# Mutational analysis of a minibinder against a MarR-type protein

The target was an HTH marR-type domain-containing protein from Bacillales.

Target sequence: MNDTRKQQVIEMYRQIDELDLLFTKYFTELNEFELSYQQEQMLLLFKRQDTWTTTEIATKMNISKSAVSQVLKVLEQREFVQKEKNPDNLRESFIRLGPIGMAYSKQIDAIEERLAEEMFSVLEDDEMTMINRSLALMIKKFK

Starting minibinder: MVLLMLFFRLMRLVRRLSDLNGRDYEFSPDQLKEIMNVIQGLTRKKFAEFKERVFEEVGGKDFTSDDVFEALIRIAKELL

Folding the sequences together gives this model.
Amino acid sequence: MNDTRKQQVIEMYRQIDELDLLFTKYFTELNEFELSYQQEQMLLLFKRQDTWTTTEIATKMNISKSAVSQVLKVLEQREFVQKEKNPDNLRESFIRLGPIGMAYSKQIDAIEERLAEEMFSVLEDDEMTMINRSLALMIKKFK
Amino acid sequence: MVLLMLFFRLMRLVRRLSDLNGRDYEFSPDQLKEIMNVIQGLTRKKFAEFKERVFEEVGGKDFTSDDVFEALIRIAKELL
Repeated sequence: MNDTRKQQVIEMYRQIDELDLLFTKYFTELNEFELSYQQEQMLLLFKRQDTWTTTEIATKMNISKSAVSQVLKVLEQREFVQKEKNPDNLRESFIRLGPIGMAYSKQIDAIEERLAEEMFSVLEDDEMTMINRSLALMIKKFK
Repeated sequence: MVLLMLFFRLMRLVRRLSDLNGRDYEFSPDQLKEIMNVIQGLTRKKFAEFKERVFEEVGGKDFTSDDVFEALIRIAKELL
């Protein structure tokens, strides 16, 4: 990596750090759910797919199935998720959002809408496309 | 995305401690992974408390990087 690219990366890091500070105010309402960061990460998977198995979650989050089960136990007790029987595999239940998890997801949708309107609206369509393409390239390289 | 933002908040905390203590704190990838494994178990409210405790115990004092690492792990575990 040459010196120009190093400076570009340093500047990007500083700007991401500043964006994180600005994002904090949009996410304050989520404090009422009293979720750990790991719990939030797991719940956000359900925006991508309505039901999950423990194996699928473990693979996606790159943690053990035992770790997934421990987090799911807490989330189920608090009604963020619910388990459904999997008649084709009695060892693994299907997992979906429960009533409180749906409320959390709706709040996330509201926050994302505000971000799109208030923060990302300053970007032109081609700028947004370029950002998404660049992020996808980096994600593809690291899997 | 959530854990990437948490990593950023950790790095910001470390940078602020480095500035306060006049030292360049550095952690190995294994140390960073261990810190992240613990702090991701905190709520947002507990993470704010974690930061406050870390500044109180480490800020302005003569800590090595290993001392800071051990303090981060201990304080985070106390708040889980």

No measurements underlie this document; every structure and outcome is a computed prediction.

## Helices 1 and 3

The first variant changed binder F to V at position 8, R to K at position 12 and R to V at position 44. Predicted affinity turned out lower than for the parent sequence, the best design so far. Binder F8 had grazed target I16 and D17, while R12 had formed salt bridges with target D17 and D20, and R44 with target E40. The variant could not be placed reliably, and no mutation could be singled out.

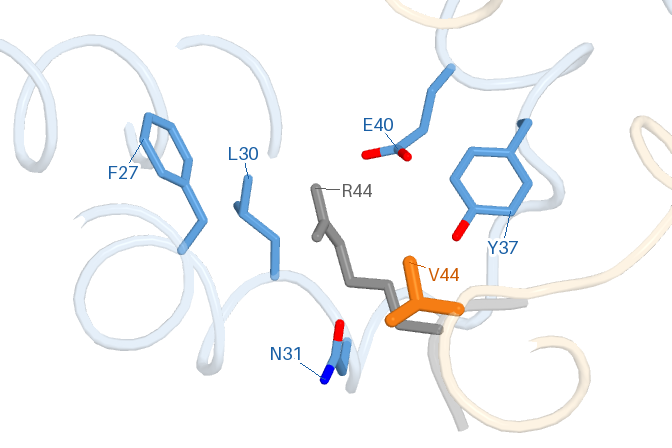
R to V at position 44 near target N31, Y37 and E40, with the old side chain gray, the new one orange and target residues blue. Only one of the repeated predictions is pictured each time, with dashes for its possible hydrogen bonds; the description keeps to bonds found in a majority of the models.

With L to R at position 3, R to L at position 12 and F to Y at position 47, the binder was expected to bind far worse. Binder L3 had rested against target Q41, and F47 against target Y37. No dependable complex emerged. Leucine cannot reproduce the salt bridges of binder R12, although the other mutations may also have contributed.

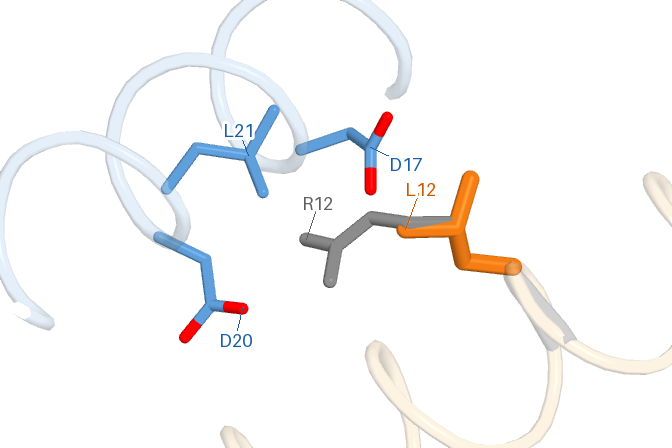
R to L at position 12, overlaid on the parent's pose beside target D17, D20 and L21.

The predicted effect of V to L at position 2, R to K at position 12 and F to L at position 47 was weaker binding. Binder V2 had fitted against target Y37, E40 and Q41. Each mutation preserved charge or hydrophobicity, yet the binding mode became uncertain, suggesting that shape mattered somewhere among these positions.

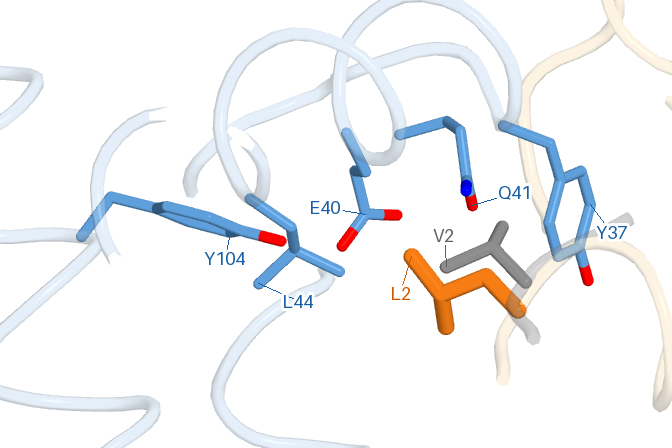
V to L at position 2, with target Y37, E40 and Q41.

## The loop region and the edge of helix 1

With L to N at position 42 in place, the binder was modelled as binding worse. This loop residue had made a backbone-to-backbone hydrogen bond with target Y37. Asparagine offers the same backbone groups, so leucine may have helped to position the loop, but the variant's placement was too uncertain to tell.

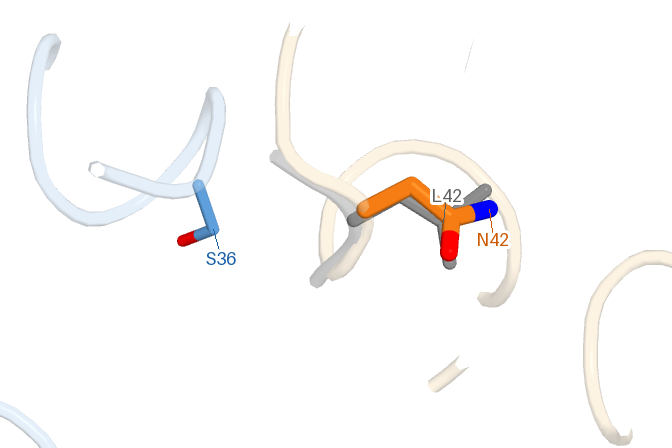
L to N at position 42, beside target S36.

Bearing M to R at position 11, the binder was predicted to bind more strongly. The methionine, in helix 1, had no persistent target contact, and arginine only brushed target Y13. That contact explains little, though added positive charge may have suited the acidic surface around target D17. This variant became the parent sequence.

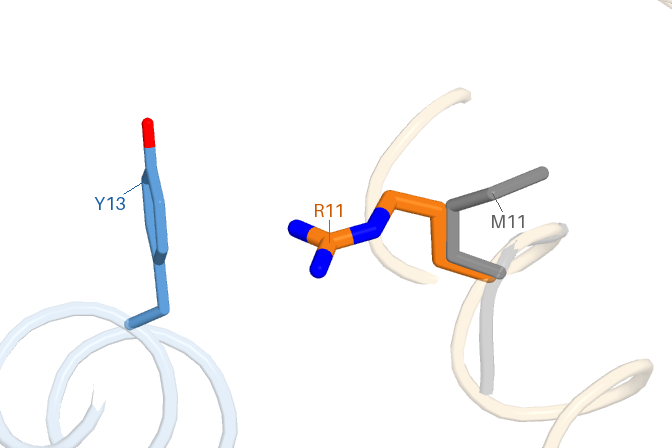
M to R at position 11, beside target Y13.

Computed affinity following Q to Y at position 40, R to T at position 44 and S to A at position 65 turned out lower. In helix 2, binder Y40 kept the backbone hydrogen bonds and added packing with target Y37 and Q41, also hydrogen-bonding to the latter. In helix 3, binder T44 lost the salt bridge to target E40 and contact with target Y37, which may have outweighed those gains. Binder position 65 made no lasting contact.

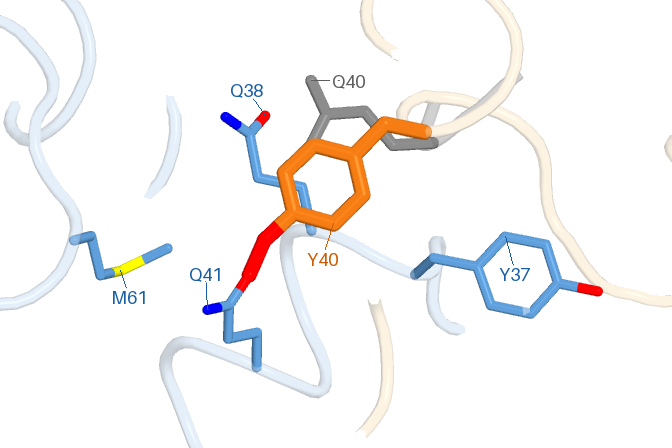
Q to Y at position 40, with target Y37, Q38 and Q41.

When L to K was introduced at position 42, the binder was expected to bind worse. The backbone bond to target Y37 survived, but binder V2 lost contact with target Q41. As with asparagine, a polar replacement may have supported the loop less well than leucine.

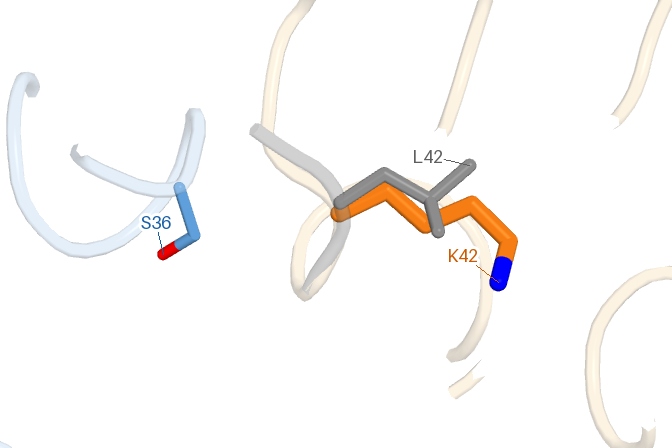
L to K at position 42, beside target S36.

## Helix 1 and the acidic patch

The predicted effect of M to H at position 5 was stronger binding. Methionine had only skimmed target D20, whereas histidine lay against it and formed a hydrogen bond, plausibly because its ring can donate to a carboxylate. Binder F8 also gained packing with target D17, although R9 lost its salt bridge to target D20 and T43 its contact with target E34. H5 joined R11 in the parent sequence.

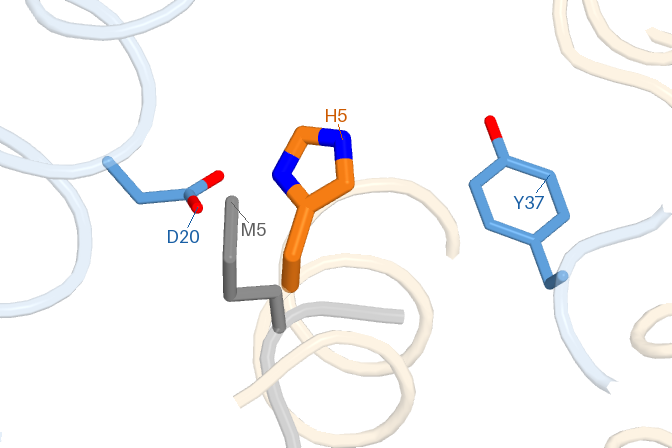
M to H at position 5, with target D20 and Y37.

With R to L at position 11 in place, modelled binding was worse. Arginine had lightly touched target Y13 and D17, while leucine made no consistent contact. Both hydrophobic residues examined here thus trailed arginine, in keeping with an electrostatic benefit.

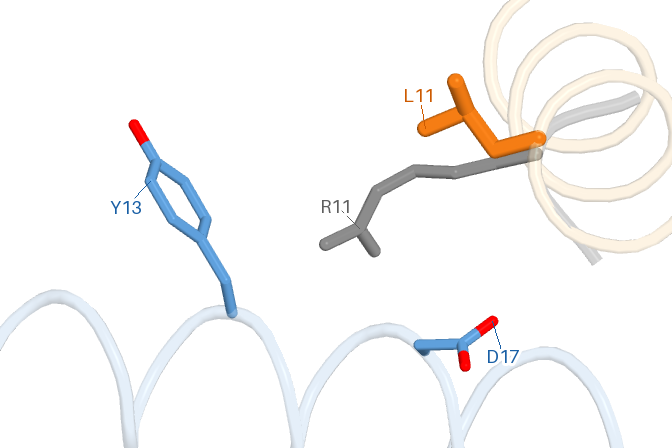
R to L at position 11, with target Y13 and D17.

Bearing R to Y at position 12, the binder was predicted to bind much less strongly. Tyrosine retained packing with target L21 but lost the salt bridges to target D17 and D20 and the hydrogen bond to the D17 backbone. Binder F8 also lost its packing with target D17, while R11 settled against target Y13. Nonpolar contact apparently could not replace charge pairing.

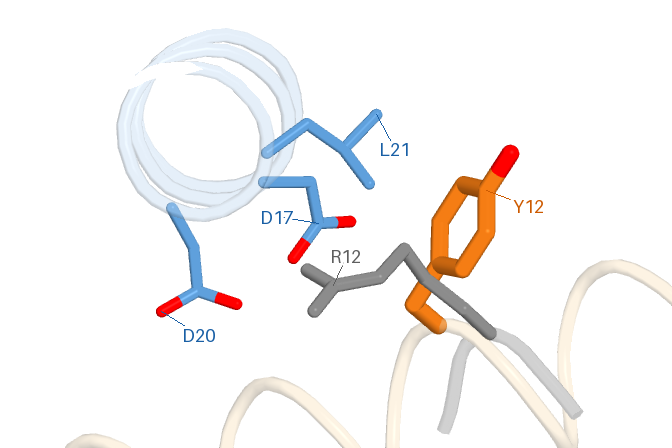
R to Y at position 12, with target D17, D20 and L21.

## Target Y37 and the flanking charges

Predicted affinity following L to I at position 6, Q to Y at position 40 and R to P at position 44 turned out lower. Binder I6 and P44 still met target Y37, and Y40 again reached target Q41. However, target E40 lost both its salt bridge to binder position 44 and its contact with binder V2. Those losses offered one explanation, but no mutation was isolated.

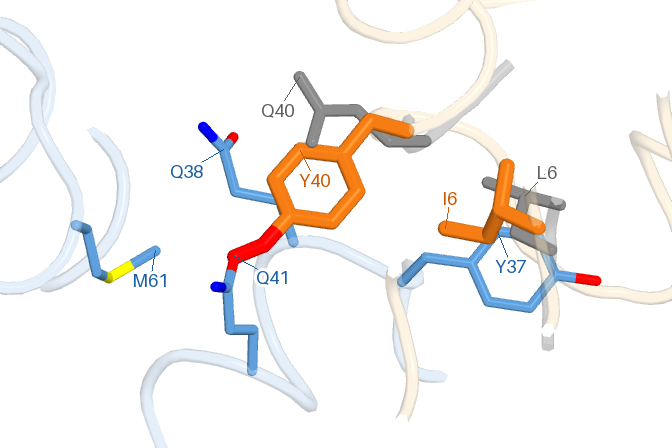
Q to Y at position 40 and L to I at position 6, with target Y37, Q38 and Q41.

Given F to H at position 8, L to N at position 42 and T to I at position 43, the binder was expected to bind far worse. Binder F8 had covered target I16, D17 and D20, and T43 had leaned on target L35. No reliable arrangement was found. Binder N42 had been unfavorable alone in an earlier parent, but its share here was unknown.

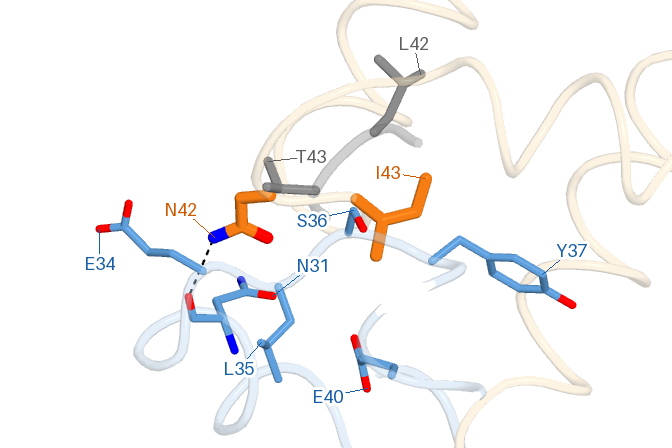
T to I at position 43 and L to N at position 42, near target E34, L35, S36 and Y37.

The computed effect of L to S at position 3, R to V at position 12 and R to K at position 44 was much weaker binding. The new contacts could not be established. Short, uncharged valine cannot pair with target D17 and D20, a plausible cause that could not be separated from the other mutations.

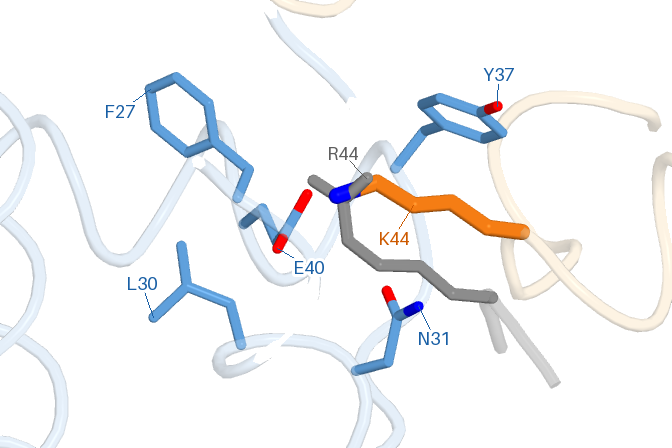
R to K at position 44, near target N31, Y37 and E40.

With L to V at position 6 in place, the binder was modelled as binding far worse. Valine still touched target Y37, but binder V2 lost that residue, and binder H5 lost its hydrogen bond and packing with target D20. The shorter, beta-branched side chain may have altered how helix 1 was seated, disturbing both patches.

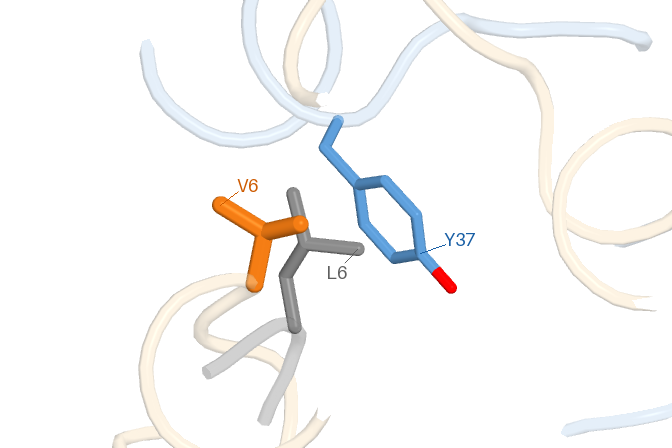
L to V at position 6, beside target Y37.

Bearing R to E at position 12, the binder was predicted to bind less strongly. Glutamate lost the interactions with target D17 and D20 and merely grazed target L21. Its negative charge was presumably ill suited to the aspartates, although the contacts did not explain why tyrosine had cost more.

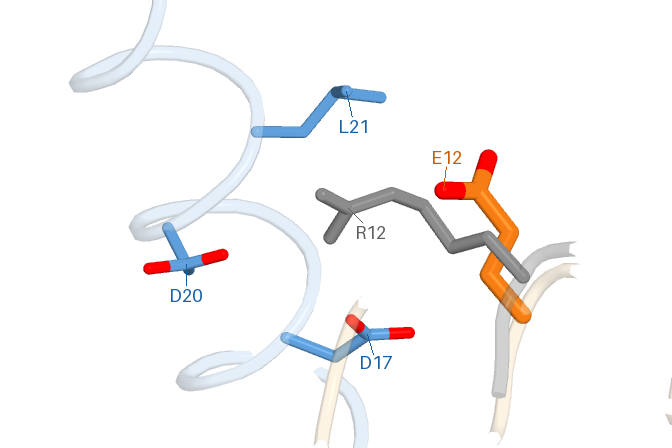
R to E at position 12, with target D17, D20 and L21.

## The surfaces at target Q41 and D20

Predicted affinity following R to S at position 9, Q to M at position 40 and L to M at position 72 turned out higher. Binder S9 gave up a hydrogen bond to target Y37 and only brushed target D20, while position 72 remained without stable target contact. Binder M40 kept the backbone bonds and extended its packing from target Q38 to Y37 and Q41. Elsewhere, binder R44 gained target L30, V2 lost target E40 and L3 lost target Q41. The flexible methionine's broader packing may have helped, but it was not tested alone. All three mutations entered the parent sequence.

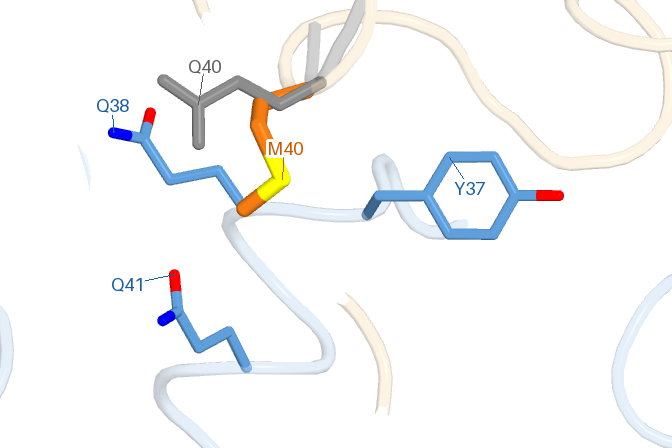
Q to M at position 40, with target Y37, Q38 and Q41.

When H to M at position 5 restored the original residue, the binder was expected to bind worse. Methionine traded the hydrogen bond to target D20 and packing with target D20 and Y37 for contacts with target F23, T24 and F27. Binder V2 gained target E40 and L44. The new packing apparently did not compensate for the polar interaction.

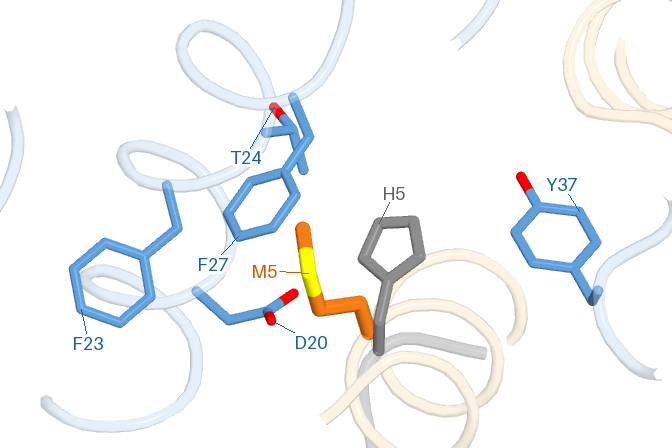
H to M at position 5, with target D20, F23, T24, F27 and Y37.

## The complete interface

The best design carried H5, S9, R11, M40 and M72. It had a confidently modelled interface and was predicted to bind far better than the starting minibinder.

Final sequence: MVLLHLFFSLRRLVRRLSDLNGRDYEFSPDQLKEIMNVIMGLTRKKFAEFKERVFEEVGGKDFTSDDVFEAMIRIAKELL

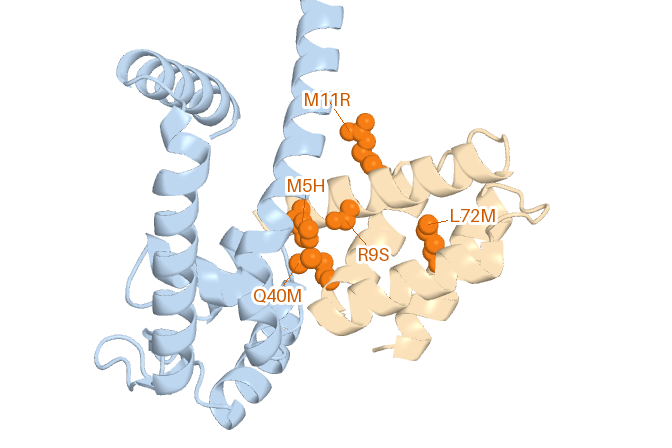
The final complex, with the target pale blue, the binder pale orange and the mutated side chains as orange spheres.

At target D17 and D20, the predictions favored positive charge and hydrogen-bond donors: binder R12 for salt bridges, H5 for hydrogen bonding and R11 at the margin. Binder F8 added packing and R15 a salt bridge, though neither was varied alone.

Around target Y37, they favored leucine at binder positions 6 and 42, with backbone hydrogen bonds from positions 40 and 42. Support for hydrophobic binder V2, M40 and F47, and for R44 opposite target E40, came only from contacts and combined mutations. The predictions argued against replacing binder R12, shortening L6, making position 42 polar, or exchanging H5 or R11 for a hydrophobic side chain.